# Minibinder variants against a PqqD family chaperone

The target was a PqqD family peptide modification chaperone from Cyanophyceae.

Target sequence: MSVLKAAPAITVDSTVVCIGNQVSSSLEDGAVLLDLDSGVYYGLNSIGFYIWTLMKSPIRIGHLLSCLLEDYEVDPQVCEQEVLDLARSLASEGLIQVVTEACP

Starting binder sequence: DLIKIKKFKMEADDDDDENPNINIDDLIDYIMEHLKEEYGISEEDEEKIKKIIKKIYSQMKDQLREKFGNIKKIQKFFLPIIEFI

Folding the sequences together gives this model.
Amino acid sequence: MSVLKAAPAITVDSTVVCIGNQVSSSLEDGAVLLDLDSGVYYGLNSIGFYIWTLMKSPIRIGHLLSCLLEDYEVDPQVCEQEVLDLARSLASEGLIQVVTEACP
Amino acid sequence: DLIKIKKFKMEADDDDDENPNINIDDLIDYIMEHLKEEYGISEEDEEKIKKIIKKIYSQMKDQLREKFGNIKKIQKFFLPIIEFI
């Protein structure tokens, strides 16, 4: 079945938030995330889980990047690319959505 | 890679009605016996793995019991996570 899915145009100006019904557990070296609707689960490293926790409330990607660069010694260009890649993957899995801000 | 995410999925199985009320200590013993048989694990690794199992189970136990329903399926849930970490 061909579905009209607009690939989410996720950029640094996009605001995202997690959706659906998941449970998670934080570990020393990473985390696990269980999607209760599908039964699919994910392993994340520590920075991946940090990003996920920030997405539990609506967050602009640019703000998320600022949080990461403050807390981690990483190349900003690599960080931006990997965060955008993660957000696109999570959106394609149905775990986050892009929200349209009605208020500037 | 800076950000790591790995997707796992549980294969659908007929329920094995061995023990739907899973005690955490029994679950730990079951997983650890498997790991000791398949891998040589140190005493330090044992404590680490037990902490991981306890942490995850304490936060997800109702969901795991409802979703998987038996100790063998719950073991299959934990094993890839332990290997990923």

All structures and all effects on binding were computed, not measured.

1. I5M+K55N+P80M was a poorer predicted binder than the starting design, which remained the incumbent. On the binder's strand, M5 kept the contacts with target Y42, L44 and L86 and added L90. In helix 2, N55 no longer lay against target L27. M80, like the proline, only grazed target Y41, but nearby binder K76 and F77 lost their backbone hydrogen bonds to that tyrosine. These losses may have outweighed the gains.

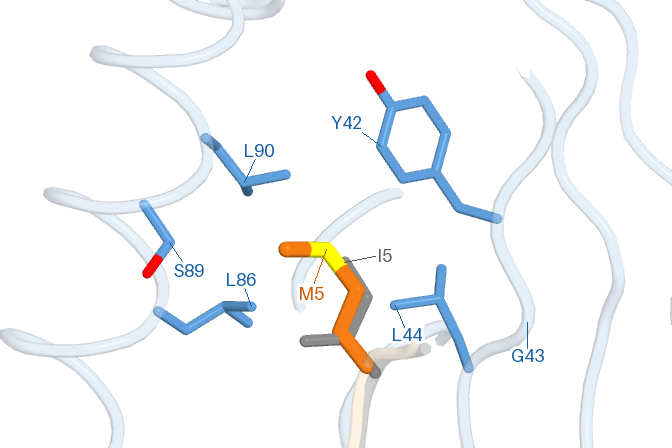
I5M beside target Y42, L44, L86 and L90, with the old side chain gray, the new one orange and target residues blue. Each close-up shows one of several predicted models, with close polar atoms joined by dashes; the text counts only contacts that most of the models share.

2. F8L+K9Q+K55S made the modelled interaction much weaker and was dropped. In the incumbent, binder F8 paired its backbone with target Y41 and rested against Y41 and Y42, K9 made little contact, and K55 engaged target S26 and L27. The variant could not be placed reliably, so there were no new contacts to interpret.

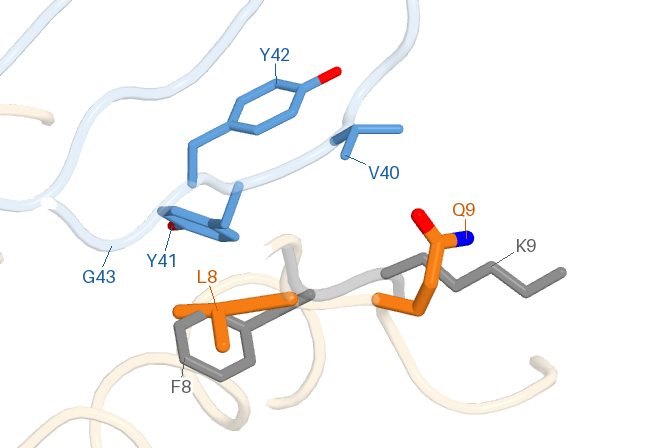
F8L+K9Q near target V40, Y41, Y42 and G43.

3. L2F left predicted binding about the same and was not kept. In the binder's N-terminal loop, phenylalanine preserved the backbone hydrogen bonds to target N45 and E82 and the packing against I47 and V74. It exchanged target C79 for Y72, apparently an even trade.

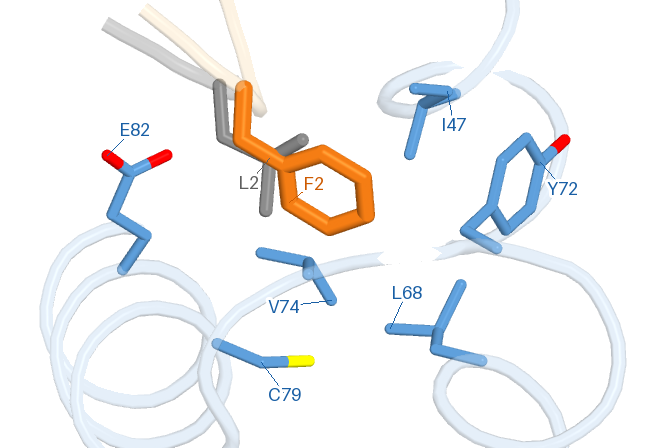
L2F among target I47, Y72, V74 and C79.

4. F8W+M10Q+K55E was a far poorer predicted binder, and no dependable complex emerged. Binder M10 had only skimmed target G39 and Y41, so the better-connected F8 and K55, also replaced in variant 2, were likelier causes, though neither was tested alone. The starting design stayed in place.

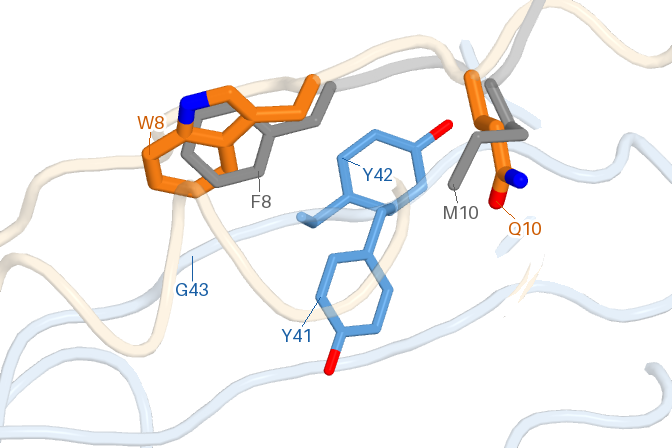
F8W+M10Q near target Y41, Y42 and G43.

5. With Q59D the modelled interaction got stronger, and this became the incumbent. In helix 2, aspartate hydrogen-bonded to and lay against target S25, just as glutamine had. Elsewhere, binder K67 gained packing with target L36, and binder I56 lost touch with target S25. These small shifts did not clearly explain the gain.

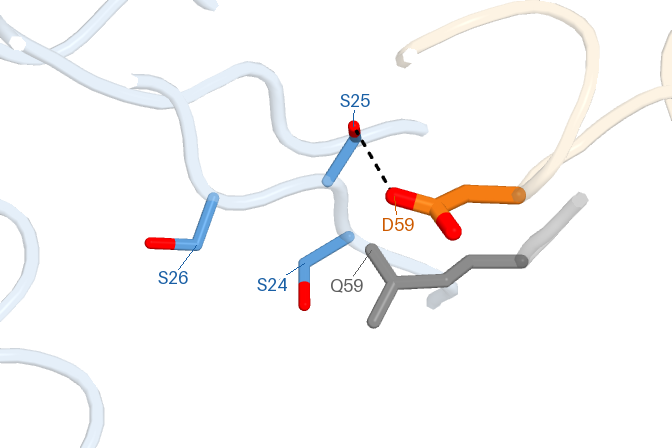
Q59D beside target S24, S25 and S26.

6. L2F, now on the Q59D background, made no appreciable difference to predicted binding and was set aside. This time the ring reached target Y72 without giving up C79, so extra hydrophobic contact alone was not enough.

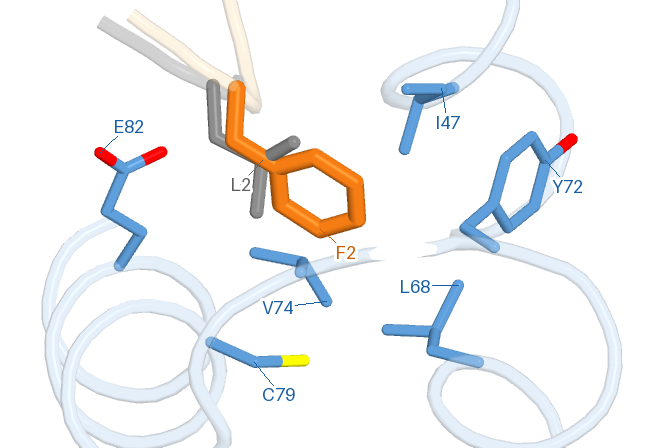
L2F with target I47, Y72, V74 and C79.

7. D1S+K67I+P80N gave a better predicted binder and was carried forward. S1 removed a negative charge near target E82. In helix 3, I67 traded lysine's hydrogen bond to the target L36 backbone for nonpolar packing against both L34 and L36. In helix 4, N80 hydrogen-bonded to target Y41, replacing the bonds from the binder's K76 and F77 backbone, while binder F68 also reached Y41. Less repulsion, better hydrophobic matching and the new bond could each have contributed.

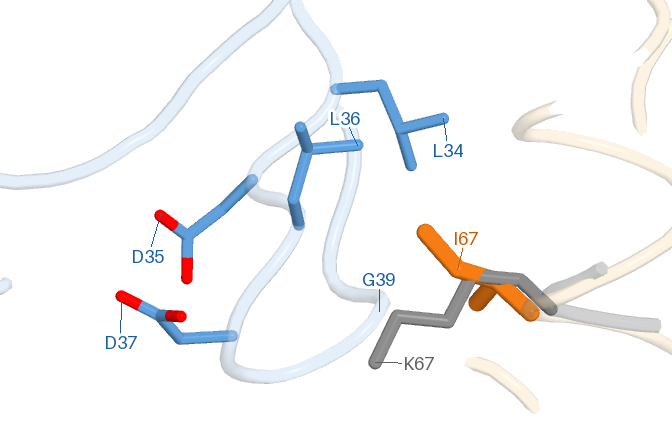
K67I next to target L34, L36 and G39.

8. K4N+M10P+K51R strengthened the modelled interaction and became the incumbent. N4 kept lysine's contacts with target N45, including the backbone pairing. In the loop after the strand, P10 settled against target G39 and V40, where methionine had made little contact. In helix 2, R51 formed a salt bridge with target E28, whereas lysine had no stable partner. The contacts pointed to P10 and R51, but could not apportion the gain.

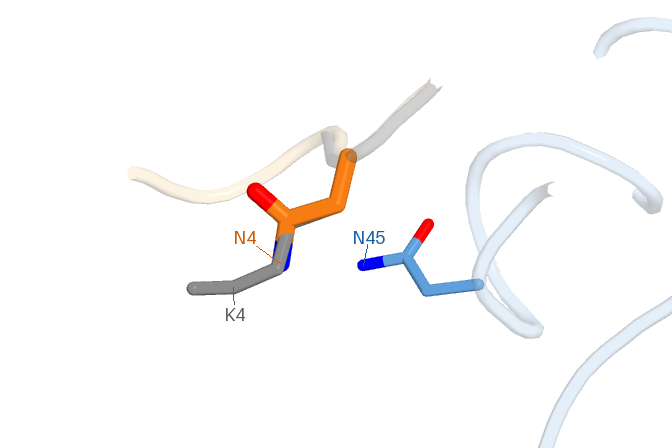
K4N beside target N45.

9. K55E+D59N+I85K weakened the modelled interaction and was discarded. N59 retained the contacts with target S25, but E55 lost the packing against target L27. At the binder's C-terminus, K85 gave up isoleucine's contacts with target L27 and G30 and only brushed D29. Lost packing was a plausible cause, as was added negative charge near the target's acidic E28 and D29.

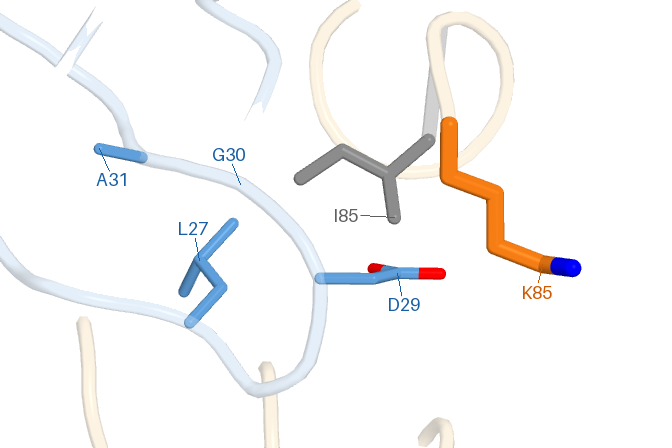
I85K near target L27, D29 and G30.

10. I85L was neither a better nor a poorer predicted binder, so the incumbent stood. Leucine sat only loosely against target L27, D29 and G30, suggesting that isoleucine's closer fit there contributed little.

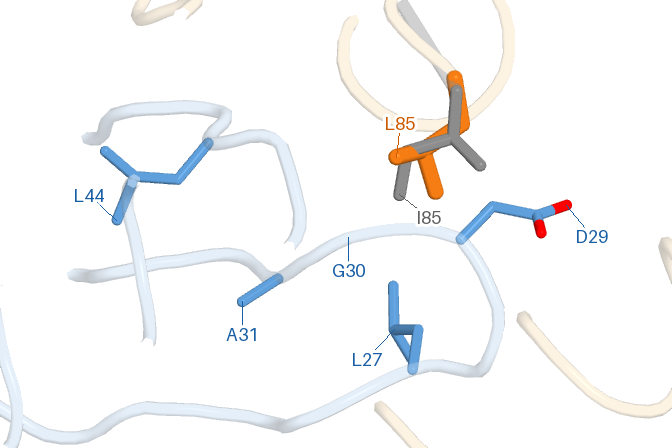
I85L near target L27, D29, G30 and L44.

11. N4H+F8G+I52W produced a poorer predicted binder and was not adopted. H4 maintained the contacts with target N45, and W52 in helix 2 added target D29 to the existing L27 contact. G8 kept the backbone pairing with target Y41 but had no side chain to lay against it. Losing the ring, loosening the strand with glycine or crowding helix 2 with tryptophan could each have been responsible.

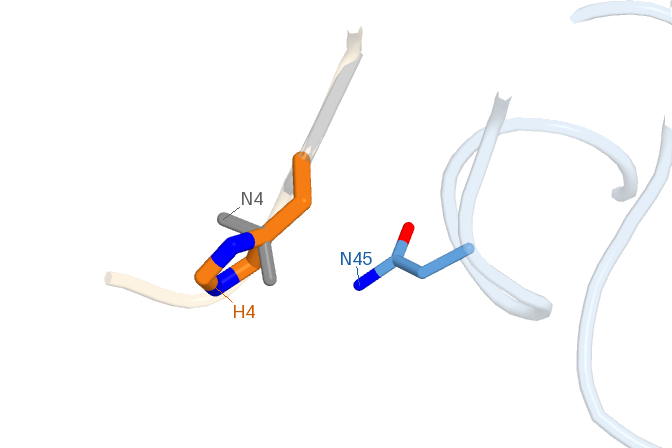
N4H beside target N45.

12. I5M alone left the modelled interaction essentially unchanged and was not retained. Methionine again added target L90 to Y42, L44 and L86. This hydrophobic patch seemed to accept either side chain, which suggested that K55N or P80M had caused the loss in variant 1.

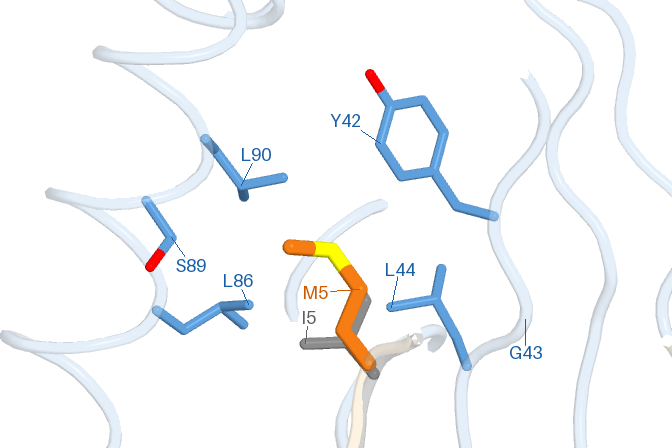
I5M among target Y42, L44, L86 and L90.

13. D59Q+I67K+N80P, a return to the starting residues at these positions, was a much poorer predicted binder and was dropped. Q59 still bonded to target S25. K67 exchanged packing against target L34 and L36 for hydrogen bonds to the backbone of L36 and D37, and P80 touched target Y41 without asparagine's hydrogen bond. The salt bridge from binder R51 to target E28 also disappeared. The result supported D59, I67 and N80 as a group.

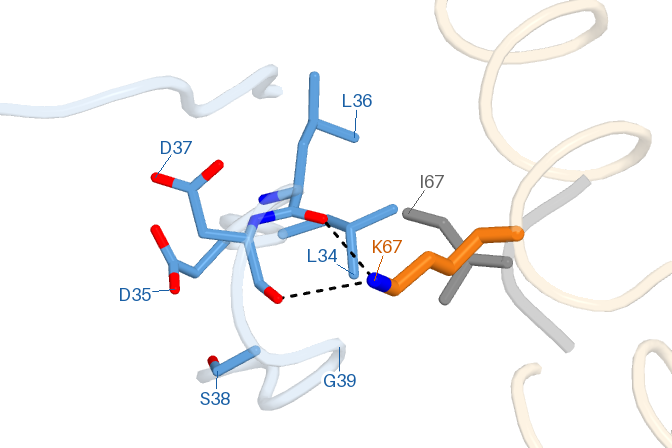
I67K next to target L34, L36, D37 and G39.

14. With I3V+L64R+I85T the modelled interaction got far weaker, leaving the incumbent in place. Just before the strand, the smaller V3 still met target I51, E82 and L86 but fell short of V83. R64 in helix 3 found no stable partner where leucine had grazed target L34, and T85 was only loosely engaged. Binder I56 also lost target L27 and V32. An underfilled pocket or a charge disturbing the helices might have explained the drop.

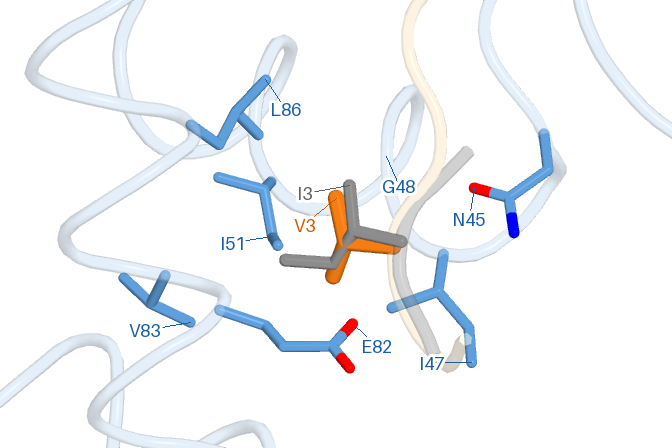
I3V among target I51, E82, V83 and L86.

15. L2F+K48R+I85Q was a better predicted binder and took over as incumbent. F2 added target Y72, while R48 in helix 2 lost lysine's salt bridge to target D29. Q85 stayed against target L27 and G30 and hydrogen-bonded to the G30 backbone, and binder K55 regained its bond to the target S26 backbone. Because L2F alone had been neutral on earlier backgrounds, these hydrogen bonds were a plausible, though unproven, source of the gain.

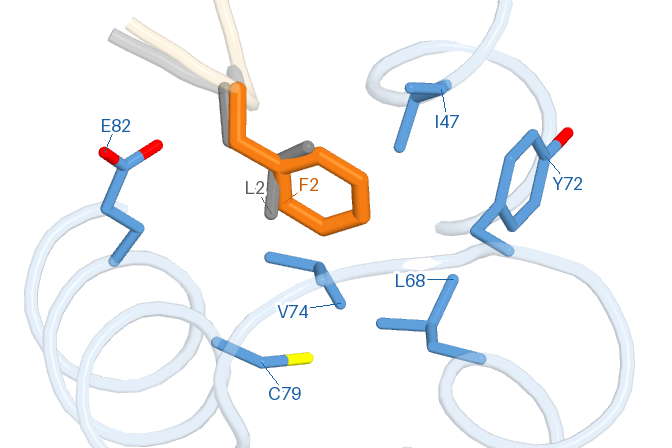
L2F beside target I47, Y72, V74 and C79.

16. I5M+I49T+Q85L brought no real change in predicted binding and was not kept. M5 reached target L90 again, and position 49 in helix 2 had no lasting target contact before or after. L85 lost the hydrogen bond to target G30, and binder K55 lost its bond to target S26, while binder R48 gained a salt bridge to target D29. Either these changes offset one another or those hydrogen bonds mattered little.

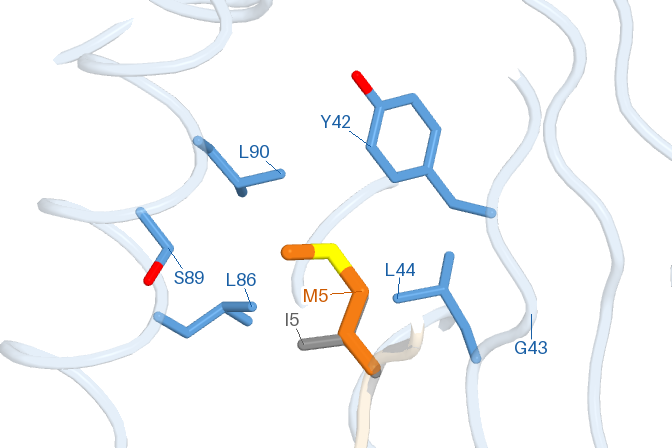
I5M with target Y42, L44, L86 and L90.

The best design was variant 15, a far better predicted binder than the start. It carried D1S+L2F+K4N+M10P+K48R+K51R+Q59D+K67I+P80N+I85Q.

Final binder sequence: SFINIKKFKPEADDDDDENPNINIDDLIDYIMEHLKEEYGISEEDEERIKRIIKKIYSDMKDQLREIFGNIKKIQKFFLNIIEFQ

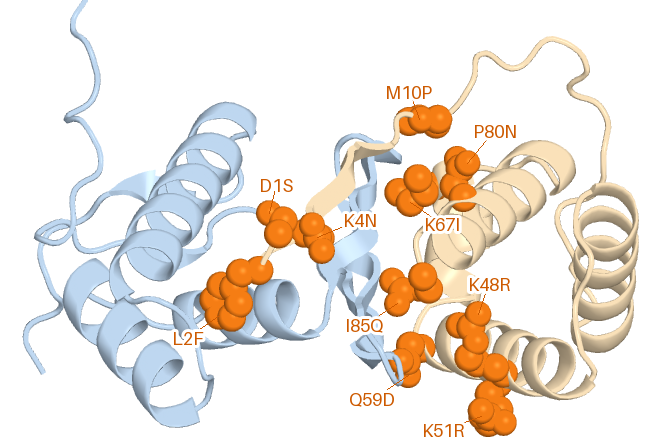
The final complex, with the target pale blue, the binder pale orange and side chains that differ from the start as orange spheres.

The predictions favored a binder whose strand paired with target N45, G43 and Y41 through the backbone of positions 4, 6 and 8, flanked by hydrophobic side chains. Position 2 accepted leucine or phenylalanine against target I47 and V74, I3 reached target V83, and position 5 accepted isoleucine or methionine against target Y42, L44 and L86. Binder F8 lay against target Y41, binder P10 against target G39 and V40, and the unvaried binder K7 formed a salt bridge with target E93.

On the helices, the predictions favored aspartate at 59 facing target S25, the only gain traced to a single mutation. In combination with other changes, they favored a hydrophobic residue at 67 by target L36, a hydrogen-bonding asparagine at 80 for target Y41, arginine at 51 for target E28 and, less decisively, glutamine at 85 by target G30. They leaned against an acidic residue at position 1 near target E82, replacing binder F8 or K55, shrinking binder I3 and placing a charge at 64, although each of these cautions rested on variants with several mutations.